# Side-chain swaps in a nanobody against kinesin light chain

The target is kinesin light chain from sordariomyceta, possibly a single domain of it.

Target sequence: MLTSIGNLASTFWKQGRWEEAEKLNIRVLEARKTKLGANHPDTLVSMGNLASTYRIQGRWKEAEKLEVQALEMSKMKLGTDHPDTLASMNDLAGIYWDSTRFEEAKTLMRHCVQLRGVRLGDKHLDYLSAAKTLARWES

Starting nanobody (numbered sequentially, not by an antibody scheme): EVQLVESGGGLVQAGGSLGLSCSASGLVTEDTLLGWYRQAPGKQREFVARILNPESIKYADTVKGRFTISRDNAKNTVYLQMNSLKPEDTAVYYCSSVNPSFEWYWGQGTLVTVSS

Predicted structure:
């Protein structure tokens, strides 16, 4: 699933077609909700994809709504320290930062960094990326 | 890592023009999405313009026809030419960059004040 997201994002990135990606992602999300259910892992991925397209467009409230829903479902289905849950936490912190909710962003990123350190170790690229981001935000 | 520094802000009368620039240092490539956002007092930060390449440019509806975004990849610089300025354009203008890995960077901002 991450590979499919990366391929689509890279293609639309080079073409600048984020509004078309939004329309497609909306259709996919609604179809997955209907066919698979709101809590299905594929539905959660679709929510994250749509949140990313809203984030690129500066639509912070719409991105936040989707990412909060995805994070809460990921906590329930996968656990609070699962790598996918931590990825959602990282993305939500970014949305807070971009919308100038700096203290909320830092609080969430500190938690993400702590859990990534425990779960993945301090040499893992995801840990290092989050730690660098947090350091930049706190400087 | 990317560092962004805006310049060109200042005081301008309504109807006037002002050009902003943003120098990027660090890893900026042709695949880096560059943009301008603004935040007026008491308001949420809002999108103004973004550019990937000359065929991939987007403007907010409130600035279409008045603002022009461009980039110079040799200088790692993005520009915002603002014409026909209105008091409603008064804001701190922020440069942004987003790479294909979705790493976001923001400048510190430059103040534009449009007096009536």
């Amino acid at each position: 699933m991450l590979t499919s997201i990366g391929n689509l994002a890279s293609t639309f990135w080079k073409q600048g077609r984020w509004e078309e990606a939004e329309k497609l992602n909306i259709r996919v999300l609604e179809a997955r909700k209907t066919k698979l259910g709101a809590n299905h892992p594929d539905t959660l991925v679709s929510m994250g994809n749509l949140a990313s397209t809203y984030r690129i467009q500066g639509r912070w409230k719409e991105a936040e709504k989707l990412e909060v829903q995805a994070l809460e479902m990921s906590k329930m289905k996968l656990g609070t320290d699962h790598p996918d849950t931590l990825a959602s936490m990282n993305d939500l912190a970014g949305i807070y930062w971009d919308s100038t909710r700096f203290e909320e962003a830092k609080t969430l990123m500190r938690h993400c960094v702590q859990l990534r350190g425990v779960r993945l170790g301090d040499k893992h690229l995801d840990y290092l990326s989050a730690a660098k981001t947090l350091a930049r935000w706190e400087s | 890592e990317v560092q962004l520094v805006e310049s060109g802000g200042g005081l301008v009368q309504a109807g006037g023009s002002l050009g902003l620039s943003c120098s990027a240092s660090g890893l900026v490539t042709e695949d880096t999405l560059l943009g301008w956002y603004r935040q007026a007092p008491g308001k949420q930060r809002e999108f103004v313009a973004r550019i990937l390449n000359p065929e991939s440019i987007k403007y907010a509806d409130t600035v279409k026809g008045r603002f022009t975004i461009s980039r110079d990849n040799a200088k790692n610089t993005v520009y915002l030419q603002m014409n026909s300025l209105k008091p409603e354009d008064t804001a701190v203008y922020y440069c942004s960059s987003v790479n294909p890995s979705f790493e976001w960077y923001w400048g510190q901002g430059t103040l534009v004040t449009v007096s009536s």

However plausible they look, all structures and binding effects here are computed, not measured.

1. The first mutant is L33V, in the binder's CDR1, where Leu33 rests against the target's Trp13 and Trp18. Under L33V, predicted binding is better, and this mutant becomes the reference, the best design so far. Val33 keeps Trp18 and trades Trp13 for Ile56, while the binder's Arg50 gains a hydrogen bond to the Ile56 backbone. A shorter, branched side chain probably lets the surfaces settle closer.

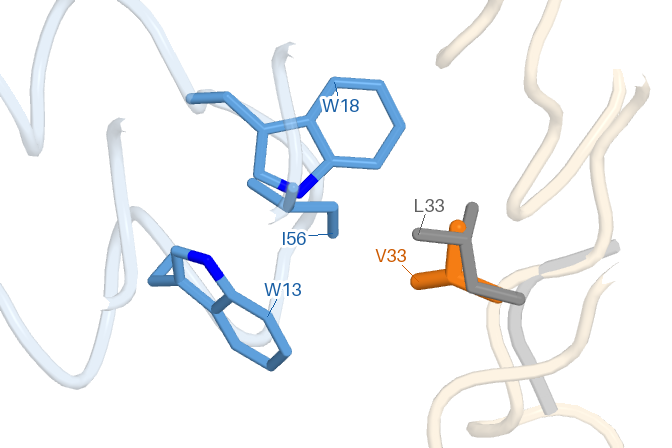
L33V beside Trp13, Trp18 and Ile56, with the old side chain gray, the new one orange and the target's residues blue. Each close-up shows one of several predicted models, with close polar atoms joined by dashes; a bond that most other predictions lack is treated as absent in the text.

2. S56T adds a methyl group to CDR2's Ser56, which hydrogen-bonds to the target's Gln15 backbone and touches Gly16. Predicted affinity is diminished versus the reference, so Ser56 stays. Threonine still reaches Gly16 but loses the hydrogen bond, and the binder's Arg50 and Lys58 lose their links to the target's Ile56 backbone and Trp18, respectively. This spot may tolerate little beyond a small, neutral side chain.

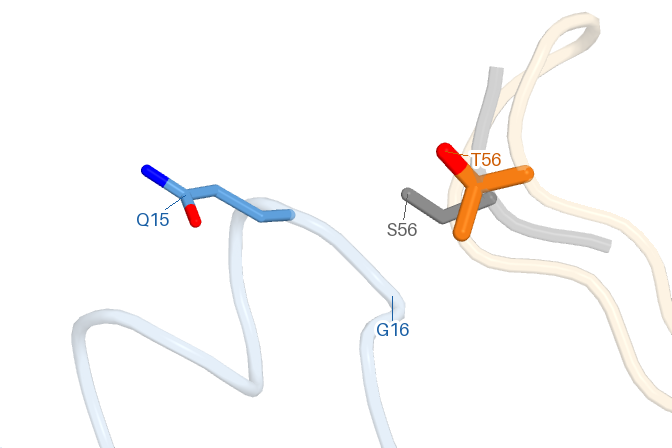
S56T with the target's Gln15 and Gly16.

3. R50H replaces CDR2's Arg50, which lies against the target's Trp18, Ile56 and Gln57 and hydrogen-bonds to the Ile56 backbone. What happens to modelled binding is that it goes down, and the swap is dropped. His50 keeps these contacts except for Gln57. Arginine's reach and positive charge, which suits the face of a tryptophan ring, are plausibly what histidine cannot supply.

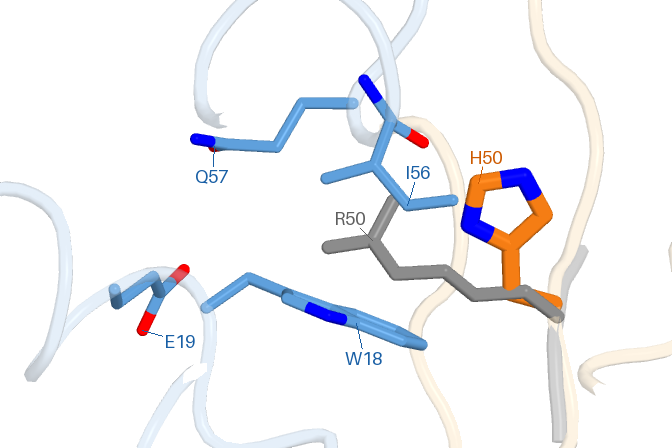
R50H with the target's Trp18, Glu19, Ile56 and Gln57.

4. L52W puts a large aromatic ring in place of CDR2's Leu52, which touches the target's Gln15. The variant is expected to lose affinity, so the reference stands. Trp52 meets Trp18 instead, and its neighbors rearrange. The binder's Arg50 trades its backbone hydrogen bond for a salt bridge with the target's Glu19, and Phe102 gains the target's Arg55 and Ile56, but Ser56 loses its bond to Gln15 and Lys58 leaves Trp18. The new shape seems to unsettle CDR2 more than the gains repay.

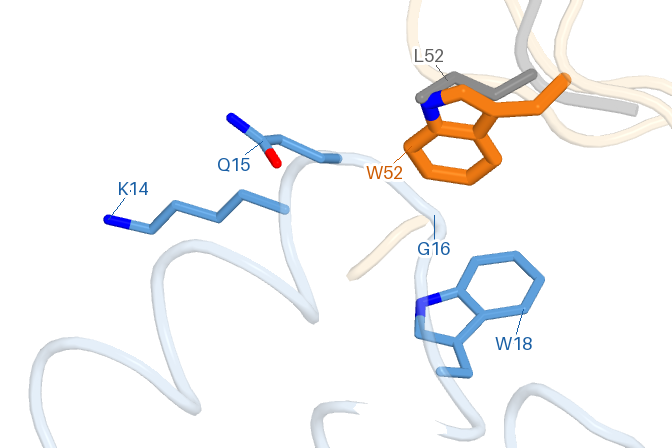
L52W with the target's Lys14, Gln15, Gly16 and Trp18.

5. Y105W enlarges CDR3's Tyr105, which leans on Arg136 near the target's C-terminus. Under this swap, computed binding is worse, and it is not kept. Trp105 leans on the same arginine, so the contacts do not explain the loss.

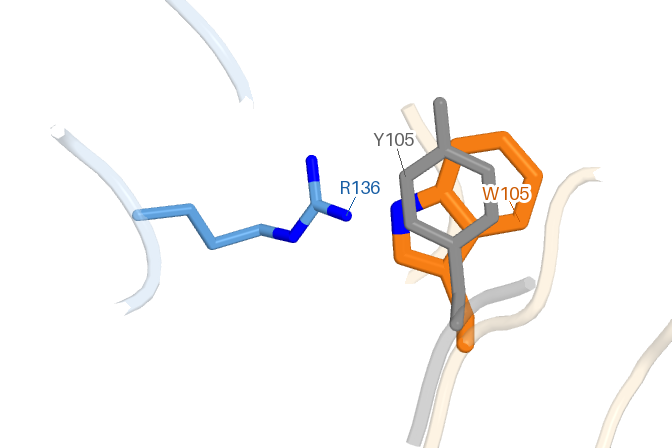
Y105W with the target's Arg136.

6. L52I returns to the binder's Leu52, beside the target's Gln15, and moves the side chain's branch nearer the backbone. Predicted affinity falls below that of the reference, so Leu52 stays. Ile52 still touches Gln15, but the binder's Arg50 loses its hydrogen bond and Lys58 loses the target's Trp18, just as with tryptophan. Leucine's particular shape appears to matter more than hydrophobicity alone.

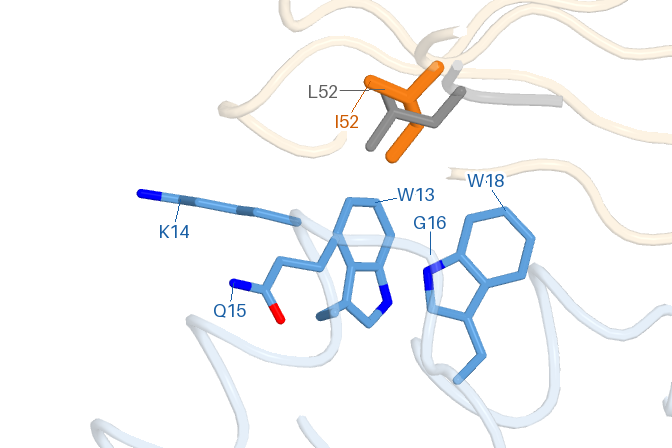
L52I with the target's Trp13, Lys14, Gln15, Gly16 and Trp18.

7. V33T exchanges a methyl for a hydroxyl on the binder's Val33, which contacts the target's Trp18 and Ile56. Modelled binding stays about where it was, and the reference keeps valine. Thr33 holds Trp18 but no longer reaches Ile56. Since the two residues have nearly the same shape, compactness probably counts for more here than polarity.

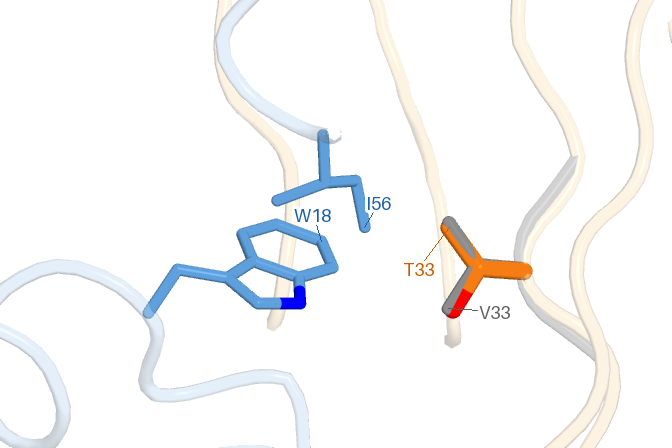
V33T with the target's Trp18 and Ile56.

8. W104F shrinks CDR3's Trp104, which sits against the target's Arg55, Ile56 and Asp98. The variant is predicted to gain affinity and becomes the reference, now L33V/W104F. Phe104 keeps Arg55 and Ile56 but lets go of Asp98, and the binder's Arg50 loses its backbone hydrogen bond. No new contact accounts for the gain, though a smaller hydrophobic side chain may simply fit more comfortably.

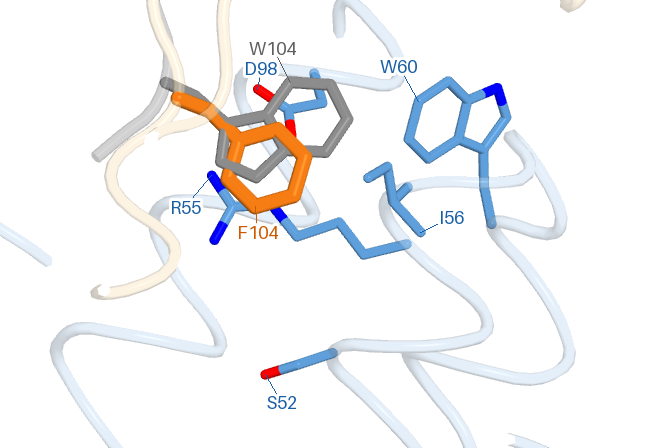
W104F with the target's Ser52, Arg55, Ile56, Trp60 and Asp98.

9. R50N puts a short, neutral amide in place of the binder's Arg50, which now rests on the target's Trp18 and Ile56. Under R50N, predicted binding is worse, and Arg50 stays. Asn50 touches Trp18 and hydrogen-bonds to the Ile56 backbone, but it no longer packs against Ile56, and the binder's Leu52 loses Trp18. Histidine also makes this bond and also does worse, which suggests that arginine's length and charge are worth more than the bond.

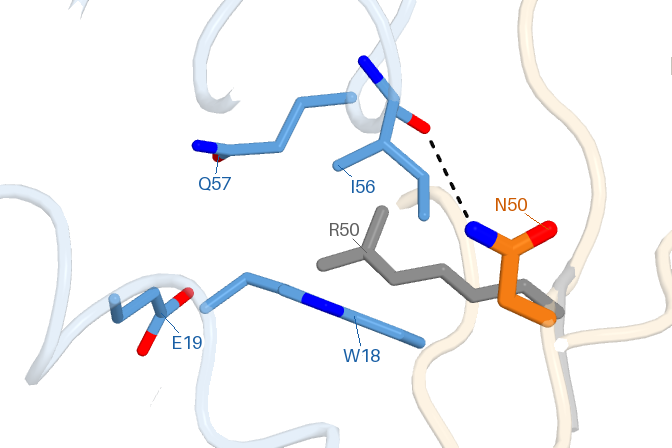
R50N with the target's Trp18, Glu19, Ile56 and Gln57.

10. V98I adds a carbon to CDR3's Val98, which touches the target's Ile56. The variant is expected to keep roughly the affinity of the reference and is not carried forward. Ile98 reaches Trp13 as well, and the binder's Phe102 gains contact with Ile56. Either branched hydrophobic residue apparently serves, and extra contacts need not mean a better design.

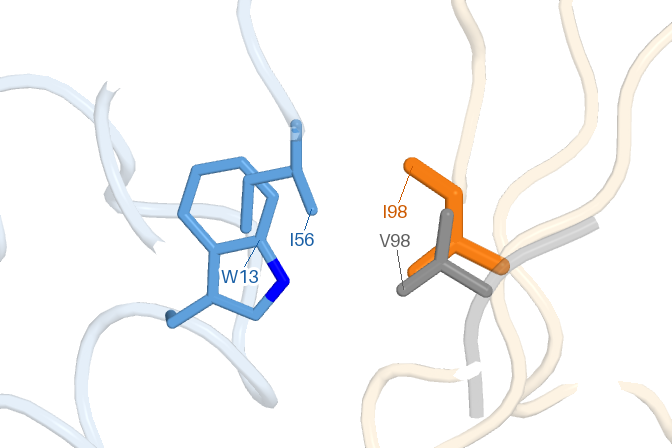
V98I with the target's Trp13 and Ile56.

11. N99T changes CDR3's Asn99, which only grazes the target's Trp13. Predicted affinity is essentially retained, and the reference is unchanged. Thr99 is just as peripheral, although the binder's Phe102 again picks up the target's Ile56. With so little contact, this position probably has little influence.

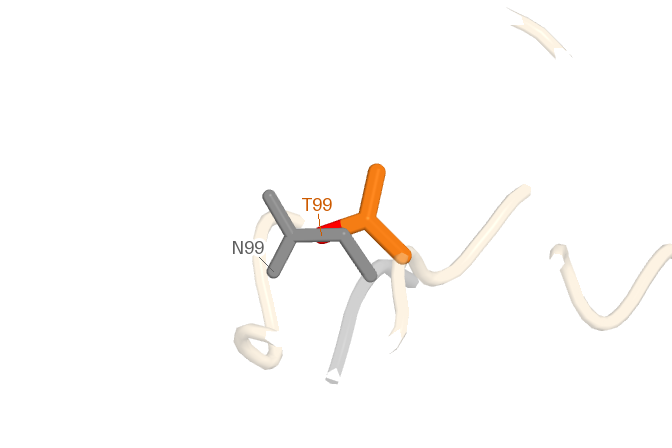
N99T, with no target residue near enough to be drawn.

12. P100D replaces CDR3's rigid Pro100, which brushes the target's Trp13, with a charged aspartate. What happens to computed binding is that it goes up, and the reference becomes L33V/P100D/W104F. Asp100 has no lasting contact with the target, so direct interactions do not explain the gain. Removing proline may free the loop's backbone, or aspartate may suit an exposed position.

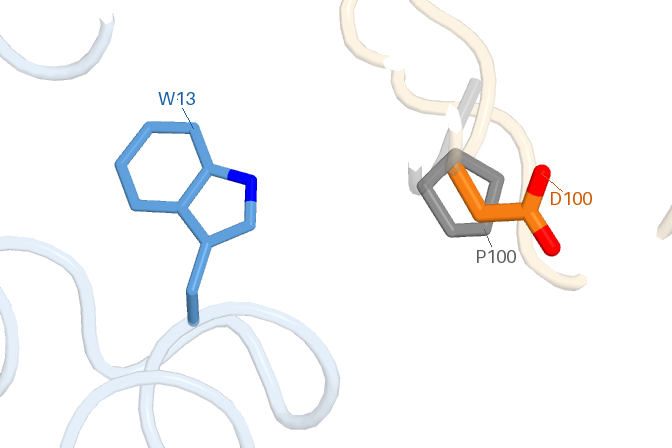
P100D with the target's Trp13.

13. Y105E puts an acidic side chain in place of the binder's Tyr105, still lying against the target's Arg136. The variant is predicted to gain affinity, and Y105E joins the reference. Glu105 forms no steady contact, not even a salt bridge with Arg136. Elsewhere, the binder's Val33 and Val98 gain the target's Trp13, and framework Tyr37 hydrogen-bonds to the target's Gly58 backbone. Given the result with tryptophan, a bulky ring here may keep the main binding surface from seating well.

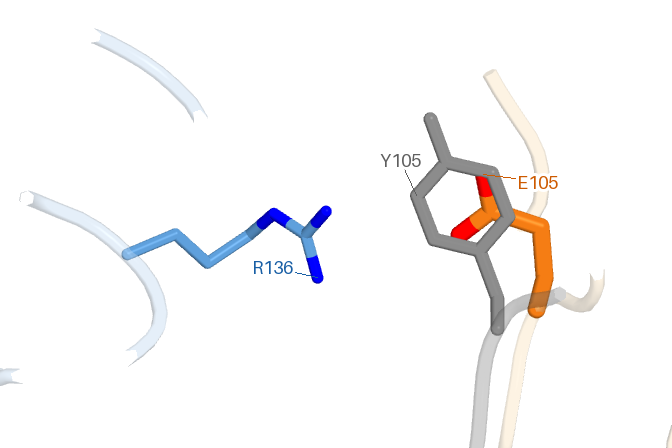
Y105E with the target's Arg136.

14. S56D places a negative charge at the binder's Ser56, which now only skims the target's Gln15, Gly16 and Trp18. Under S56D, predicted binding is far worse, and the swap is rejected. The mutant cannot be placed on the target with confidence, so its contacts cannot be interpreted. A carboxylate may be poorly tolerated near the target's backbone carbonyls and Glu19, which would fit a preference for something small and neutral.

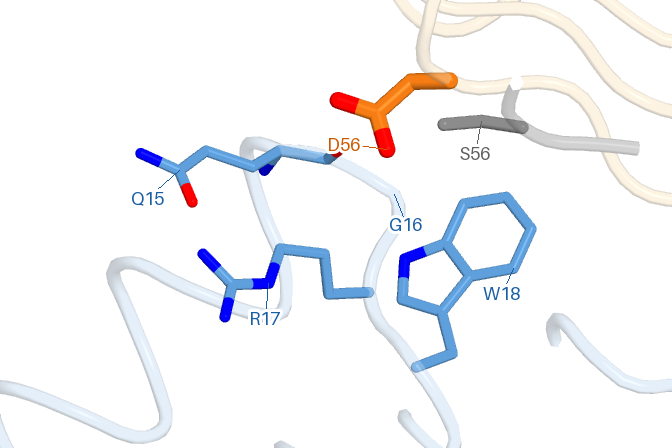
S56D with the target's Gln15, Gly16, Arg17 and Trp18.

15. F104L removes the aromatic ring of the binder's Phe104, which now contacts the target's Ile56, Trp60 and Asp98. Modelled affinity is about the same as the reference's, so Phe104 stays. Leu104 touches the same residues, while the binder's Tyr37 and Arg45 gain hydrogen bonds to the backbones of the target's Ile56 and Trp97, respectively. The site seems to need a medium-sized hydrophobic group, aromatic or not.

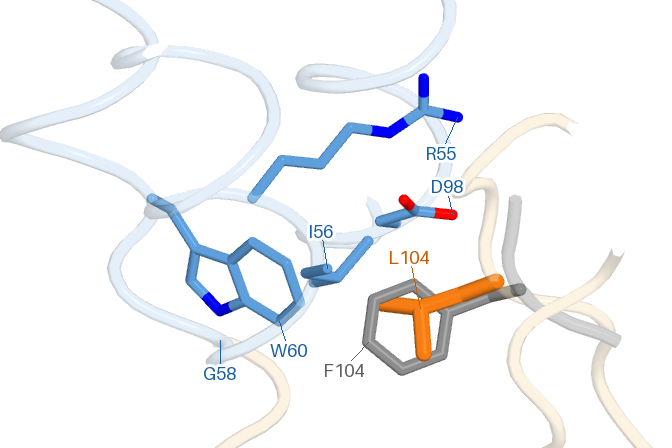
F104L with the target's Arg55, Ile56, Gly58, Trp60 and Asp98.

The best design overall is L33V/P100D/W104F/Y105E. It is predicted to bind far better than the starting nanobody, and its interface is modelled with confidence.

Final sequence: EVQLVESGGGLVQAGGSLGLSCSASGLVTEDTVLGWYRQAPGKQREFVARILNPESIKYADTVKGRFTISRDNAKNTVYLQMNSLKPEDTAVYYCSSVNDSFEFEWGQGTLVTVSS

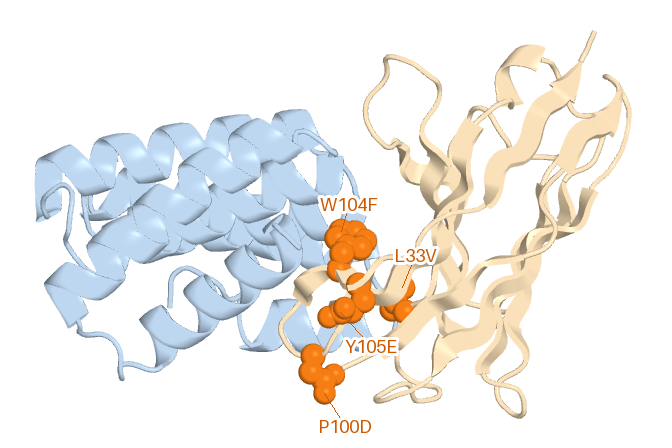
The whole final complex, with the target pale blue, the binder pale orange and the side chains that differ from the start as orange spheres.

The predictions favor a binder that covers the target's Trp13, Trp18, Ile56 and Trp60 with well-fitted, mostly hydrophobic side chains. The binder's Val33, Val98 and Phe102 gather around Trp13, with Phe102 also reaching the target's Ile5, Ser10 and Ile56. Position 33 does best when compact (valine or threonine), position 98 accepts valine or isoleucine, and position 104, against Ile56 and Trp60, prefers phenylalanine or leucine to tryptophan.

In CDR2, the predictions favor the original residues: a long, positive Arg50 and a leucine at 52 against the target's Trp18, and a small, neutral Ser56. Nearby, the binder's Lys58 touches Trp18 and forms a salt bridge with Glu19.

The framework also carries part of the modelled interface, though no swap tests it. The binder's Tyr37, Arg45 and Trp106 surround the target's Trp60. Tyr37 hydrogen-bonds to the target's Gly58 backbone, Gln39 to Thr100, Arg45 to the Asp98 backbone and Trp106 to Asp98.

At binder positions 100 and 105, the predictions favor acidic residues that make no steady contact with the target. They argue against shorter replacements for Arg50, tryptophan or isoleucine at 52, large rings at 105, and threonine or, above all, aspartate at 56.